The target is a YdhG-like domain-containing protein: MPRGSRPAASTVSAMSDATTHPSDWRSELLDQLRALIVEALPEVVEEVKWRKPSNPAGVAAWSLNGLICTGETYKDKVKLTFAKGASLDDPAGLFNGSLDAKTRRAIDLHNGDTIDPDAFRNLVRAAAELN

The starting design is a 64-residue helical minibinder: PSERERRERAIREVRRLIRRAKRRGAYNEDVAYVESQMREPDYVPRADLEHYIRRLEAILRAAA

Folding the sequences together gives this model.
């Protein structure tokens, strides 16, 4: 959405400056990832964990017979962390963080990054099979 | 003490409490989460470090 460059009288602009910023790419990316997780695992349970001073919204956590992954926003990235990522095949090469961790692996996504939806859903399904 | 010094002290305390949790068999998903945050401490402001200290202390008390 335009930020002051468009003449459109969007109903959001009068109400939205602090609270309804629809162009927050991190929120949009998390929503897309959430949709893919639910598509891969229709019975997945989502909860919010770790509400903390820097992020009162907390960390999204997805579980199905145990923790599958979490999603967290940072100032310049969104991080998906797979609890058992070290035990997963990653044929599409999605993991790019925590690569030397004992059990966890992460996918860091920055503004403008995309993720192959089929590869991501396959990774999520594989993570659930380890539980 | 400077903000940097207070922050460095908090980081050391978080790491100390994680090690203690491991030694006492109190390592759980919450300790693991904090441990993962400490891989990128530049993303962790001091208020979050203080929050982690309180949570780790509670975990250790419950395990005692």
């Amino acid at each position: 959405m335009p930020r002051g460059s468009r003449p459109a009288a969007s109903t959001v602009s009068a109400m939205s400056d602090a609270t309804t910023h629809p162009s927050d790419w991190r929120s949009e990316l998390l929503d897309q990832l959430r949709a893919l997780i639910v598509e891969a695992l229709p019975e997945v349970v989502e909860e919010v964990k770790w509400r903390k001073p820097s992020n009162p919204a907390g960390v999204a956590a997805w579980s199905l017979n145990g923790l599958i992954c979490t999603g967290e926003t940072y100032k310049d990235k969104v991080k998906l962390t797979f609890a058992k990522g070290a035990s997963l095949d990653d044929p599409a090469g999605l993991f790019n963080g925590s690569l030397d961790a004992k059990t966890r692996r992460a996918i860091d996504l920055h503004n403008g990054d995309t993720i192959d939806p089929d590869a991501f859903r396959n990774l999520v399904r594989a993570a659930a099979e380890l539980n | 003490p400077s903000e940097r010094e207070r922050r460095e002290r908090a980081i050391r305390e978080v790491r100390r409490l994680i090690r203690r949790a491991k030694r006492r068999g109190a390592y759980n998903e919450d300790v693991a989460y904090v441990e993962s945050q400490m891989r990128e401490p530049d993303y962790v402001p001091r208020a979050d470090l203080e929050h982690y200290i309180r949570r780790l202390e509670a975990i250790l008390r419950a395990a005692a």

The site spans several strands of the target and their neighboring loops. One target loop carries Trp50, Arg51, Lys52, Pro53 and Ser54, the strands contribute Val59, Glu72, Tyr74, Lys77 and Lys79, and another loop carries Arg104. The binder meets this surface with its second and third helices and the loop between them.

Every structure and binding outcome here comes from computation, not experiment. A script chooses the edits, and each variant is compared with the parent, meaning the best design so far.

The first variant combines Glu40Leu and Tyr52Thr, and its predicted hold on the target is far looser than the parent's. In the parent, Glu40 in the binder's loop forms salt bridges with target Lys77 and Lys79, though it also lies near the target's acidic Asp108. Binder Tyr52, on the third helix, rests against target Trp50 and Lys52 and hydrogen-bonds to the lysine. The edits remove a charge and an aromatic ring, but the variant cannot be placed reliably on the target, and neither edit can be blamed alone. The parent stays.

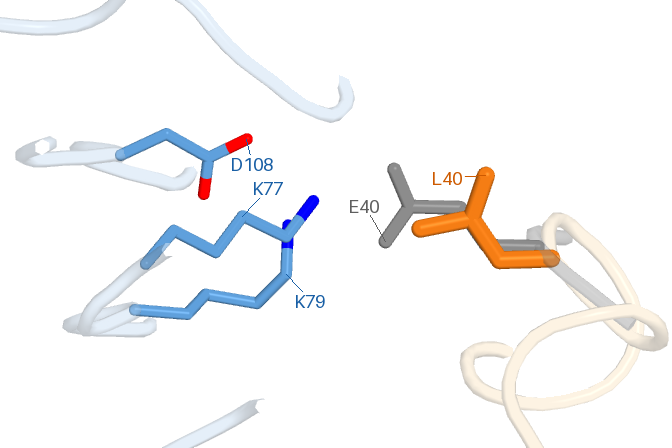
Glu40Leu is laid onto the parent's pose near target Lys77, Lys79 and Asp108, with the old side chain gray, the new one orange and target residues blue. These views use one predicted model apiece and draw its polar contacts as dashes; the text follows the consensus of the predictions, so the two can differ.

With Glu35Asp and Tyr43Asn together, affinity is predicted to increase. Binder position 35, on the second helix, has no lasting target contact before or after. In the binder's loop, Tyr43 lies against target Tyr74, Asp76 and Lys77 and hydrogen-bonds to Asp76, all of which asparagine gives up. Elsewhere, binder His51 gains a hydrogen bond to the backbone of target Arg51 and contact with target Lys52, while some packing on target Trp50 and the bond from binder Gln37 to target Glu72 disappear. This mixed exchange does not clearly explain the gain. Both edits carry forward.

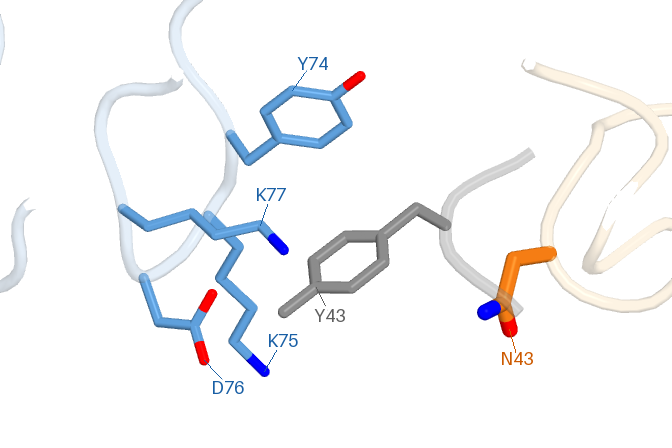
Tyr43Asn is shown with target Tyr74, Lys75, Asp76 and Lys77.

Tyr33His destabilizes the modelled complex. From the binder's second helix, Tyr33 fits against target Trp50, Val59 and Glu72 and hydrogen-bonds to Lys52 and Glu72. Histidine keeps only the Trp50 contact, probably because its smaller ring cannot reach the polar partners that the tyrosine hydroxyl does. The edit is dropped.

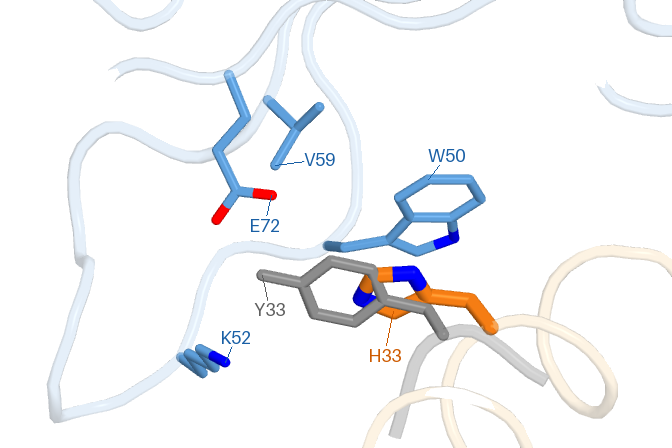
Tyr33His is shown with target Trp50, Lys52, Val59 and Glu72.

Against the parent, the Tyr33Trp variant has a much looser predicted hold. Tryptophan leans on target Trp50 and Lys52, but loses Val59, Glu72 and the tyrosine's hydrogen bonds. Binder Gln37 also lets go of target Tyr74. A larger aromatic surface seems a poor substitute for a well-placed polar group, and tyrosine stays.

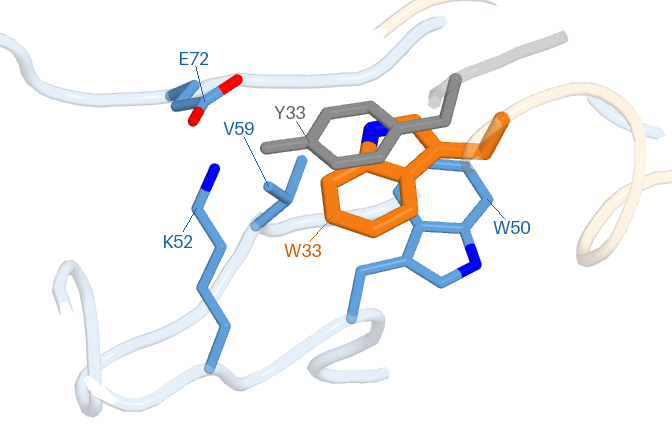
Tyr33Trp appears beside target Trp50, Lys52, Val59 and Glu72.

After His51Glu, affinity is expected to fall sharply. His51, on the binder's third helix, hydrogen-bonds to the backbone of target Arg51 and sits against Lys52 and Pro53. Glutamate only grazes these residues, and binder Gln37 loses its bond to target Lys52. An acid might look attractive beside a basic loop, but it forms no salt bridge there. The parent is kept.

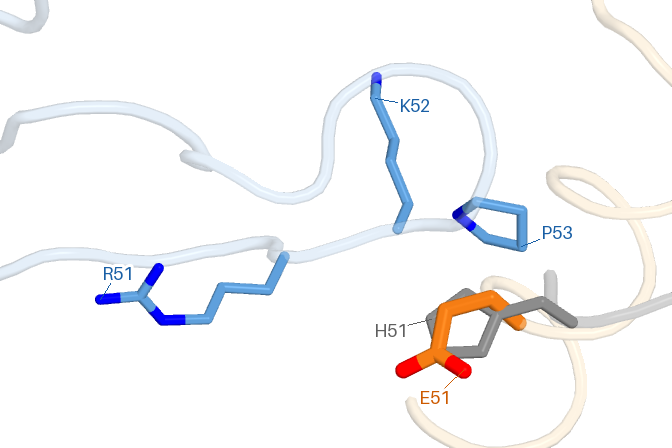
His51Glu is shown with target Arg51, Lys52 and Pro53.

Ala10Leu leaves the predicted stability of the complex about the same. The position is on the binder's first helix, where neither alanine nor leucine makes sustained contact with the target, so the extra hydrophobic bulk presumably has nothing to add to the interface. The edit is not adopted.

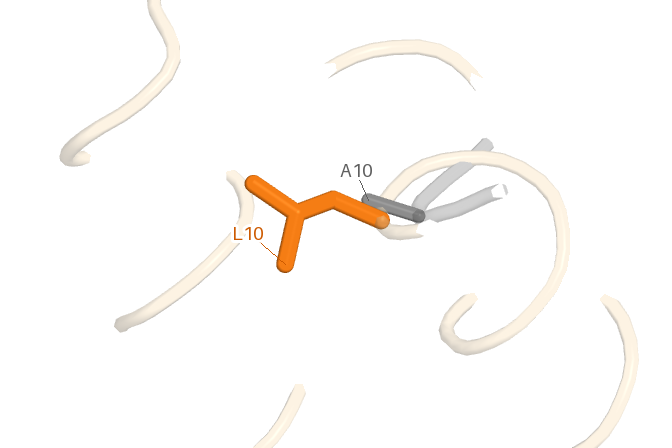
Ala10Leu is shown with no target residue close enough to draw.

The Tyr33Ile variant's modelled grip is far looser than the parent's. Isoleucine finds packing against target Lys49, Trp50, Val59 and Thr70, but its side chain cannot hydrogen-bond to Lys52 or Glu72. The binder shifts on the target, and its Gln37 loses bonds to target Lys52 and Tyr74. Hydrophobic contact alone appears insufficient here, and the edit is discarded.

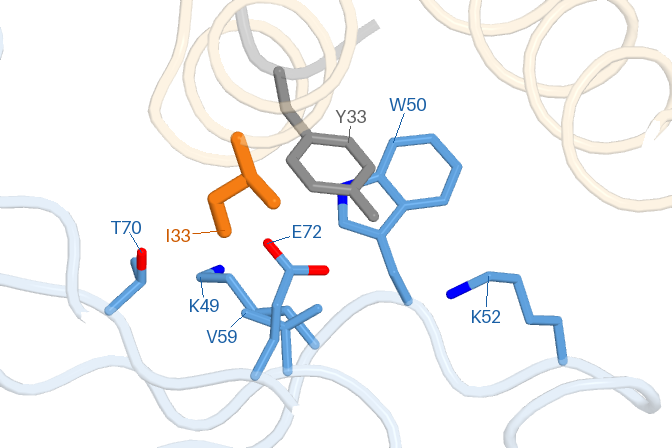
Tyr33Ile is shown among target Lys49, Trp50, Lys52, Val59, Thr70 and Glu72.

With Asp30Glu, computed affinity rises. On the binder's second helix, Asp30 hydrogen-bonds to target Trp50, whereas glutamate lies against that tryptophan instead. The charge is unchanged, so the benefit may come from the extra methylene, which offers more nonpolar surface to the indole ring. This variant becomes the parent.

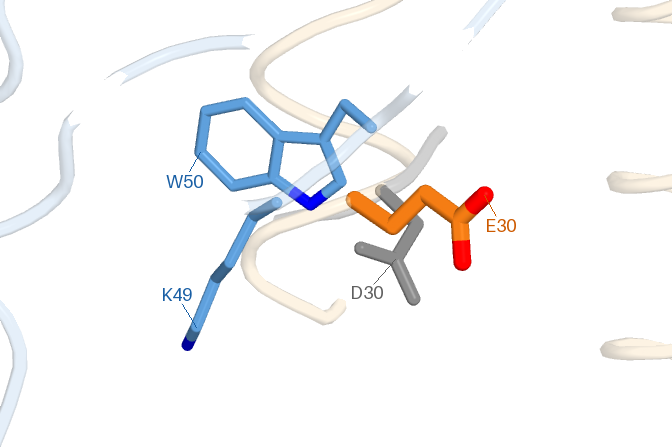
Asp30Glu appears beside target Lys49 and Trp50.

His51Phe is predicted to destabilize the complex. Phenylalanine preserves the packing against target Lys52 and Pro53, but has no ring nitrogen to bond with the backbone of target Arg51. The setback is smaller than with glutamate, which lost the packing too, suggesting that both the ring and its hydrogen bond contribute. Histidine stays.

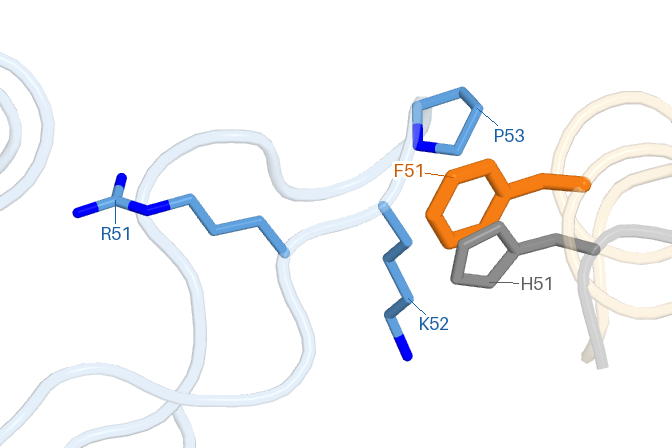
His51Phe is shown with target Arg51, Lys52 and Pro53.

Compared with the parent, the Tyr33Gln variant is expected to hold the target far more loosely. Glutamine touches target Trp50 but loses Val59 and the hydrogen bonds to Lys52 and Glu72. Being polar is apparently not enough if the side chain does not deliver its polar end to those partners. The edit is set aside.

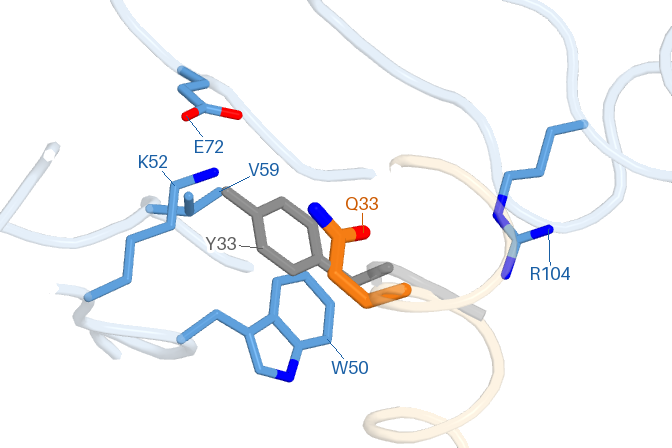
Tyr33Gln is shown with target Trp50, Lys52, Val59, Glu72 and Arg104.

With Arg39Asp, predicted affinity increases. Arg39, on the binder's second helix, pairs with target Asp100 in the starting design, but in the current parent it sits near target Arg104, positive against positive. Aspartate turns that likely repulsion into a salt bridge and adds a hydrogen bond to target Ser98. Binder Asp35 now engages Arg104 as well, through a salt bridge and a backbone hydrogen bond, and binder Gln37 regains its bond to target Glu72. The charge reversal thus seems to help neighboring residues too, and it carries forward.

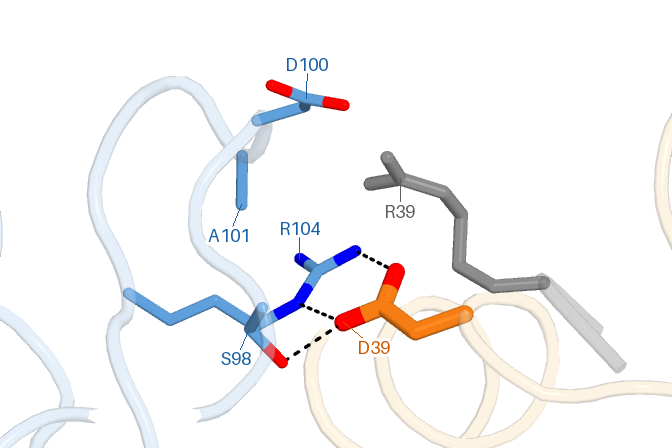
Arg39Asp is shown with target Ser98, Asp100, Ala101 and Arg104.

Together, Glu40Asp and Asp48His destabilize the computed complex. The shorter acid at binder position 40 keeps its salt bridge to target Lys77 but loses Lys79, while remaining near Asp108. On the binder's third helix, His48 still touches target Lys52 and Ser54 and bonds to the serine, but the aspartate's bond to the Ser54 backbone is gone. Binder Tyr33 and Gln37 also lose their bonds to target Lys52. Either edit or both could be responsible, and neither is kept.

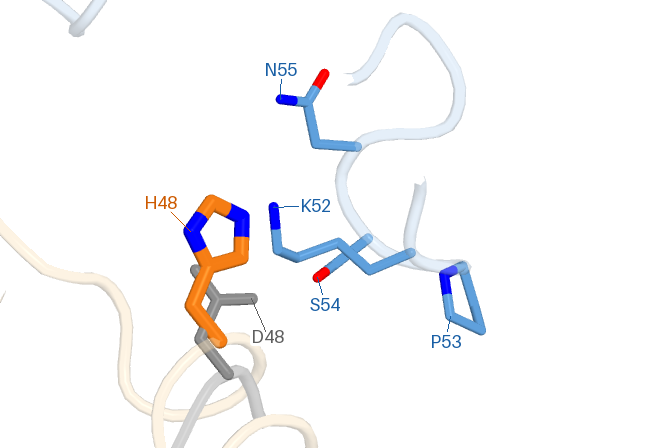
Asp48His appears beside target Lys52, Pro53, Ser54 and Asn55.

The Tyr33Val variant's predicted hold is much weaker than the parent's. Valine nestles against target Trp50, Val59 and Thr70, with no hydrogen bond to Lys52 or Glu72, and binder Gln37 loses its bond to Lys52. As with isoleucine, a branched hydrocarbon seems to serve only the nonpolar part of this spot. The parent stands.

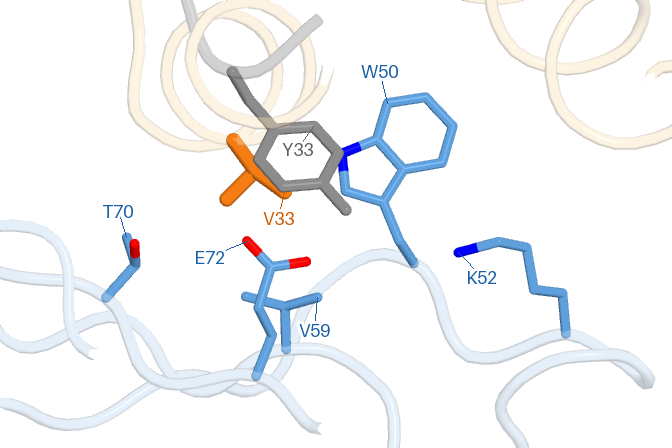
Tyr33Val is shown with target Trp50, Lys52, Val59, Thr70 and Glu72.

With Tyr33Arg, affinity is expected to stay roughly where it is. Arginine lies along target Trp50 and forms a salt bridge with Glu72, although it brings a positive charge near target Lys52. That lysine loses contact with binder Tyr52 and gains a salt bridge with binder Asp48. Unlike the earlier replacements for Tyr33, arginine still engages Glu72, which suggests that spanning from Trp50 to Glu72 is the position's main job. With no clear gain, tyrosine is retained.

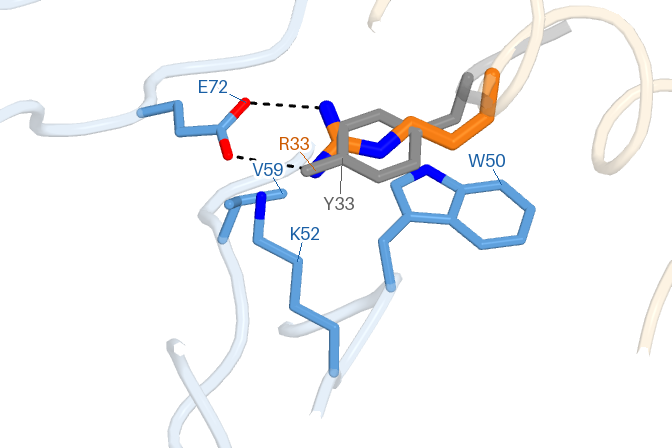
Tyr33Arg appears beside target Trp50, Lys52, Val59 and Glu72.

Asp35Glu, which restores the binder's original residue, leaves the modelled complex about as stable as before. Glutamate loses the backbone hydrogen bond with target Arg104 but keeps the salt bridge, so charge may matter more than length here. The parent keeps aspartate.

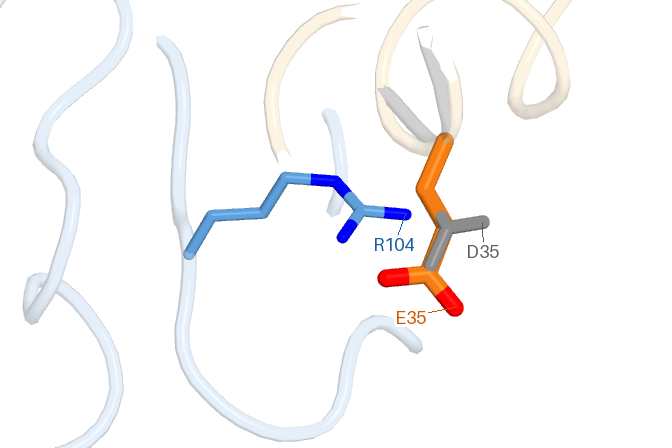
Asp35Glu is shown with target Arg104.

Judged against the parent, the Asp39Tyr variant has a looser predicted hold. Tyrosine only brushes target Arg104, giving up the aspartate's salt bridge and its hydrogen bond to target Ser98. Binder Asp35 loses its bonds to Arg104 too. Since both arginine and neutral tyrosine fare worse than aspartate, the acid probably does more than relieve repulsion. The edit is dropped.

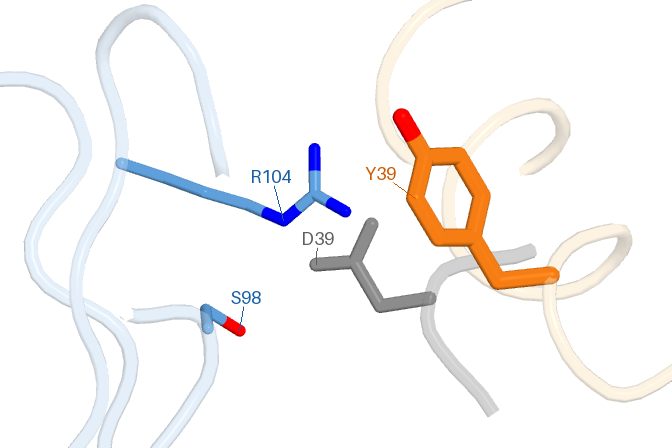
Asp39Tyr is shown with target Ser98 and Arg104.

The best design overall carries Asp30Glu, Glu35Asp, Arg39Asp and Tyr43Asn. It is predicted to bind far better than the starting design, and its interface is modelled with confidence.

Its sequence is: PSERERRERAIREVRRLIRRAKRRGAYNEEVAYVDSQMDEPDNVPRADLEHYIRRLEAILRAAA

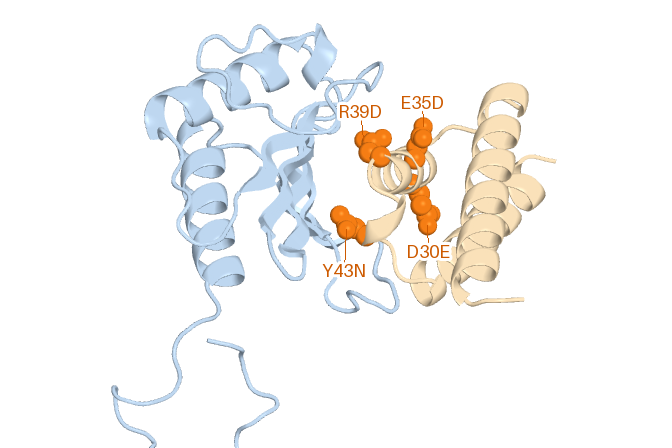
The final complex is shown with the target pale blue, the binder pale orange and the side chains that differ from the start as orange spheres.

The predictions favor a binder whose position 33 both packs against target Trp50 and reaches target Glu72 with a polar group. Tyrosine does this, and arginine does about as well, while histidine, glutamine, tryptophan, isoleucine and valine fall short. Nearby, glutamate is preferred to aspartate at binder position 30, against Trp50. At binder position 51, histidine supplies a ring and a hydrogen bond to the target's backbone, a combination that neither phenylalanine nor glutamate reproduces. Facing target Arg104, the predictions favor aspartate over arginine or tyrosine at position 39, and accept either acid at 35.

Binder Gln37 adds hydrogen bonds to target Lys52, Glu72 and Tyr74, though no variant tests it directly. Binder Glu40, Asp48 and Tyr52 also look worth preserving, with the caution that they change only in paired edits. Across the site, the modelled preference is for acids that reach target Lys77, Lys79 and Arg104, and against trading the hydrogen-bonding rings at binder positions 33 and 51 for side chains that only pack.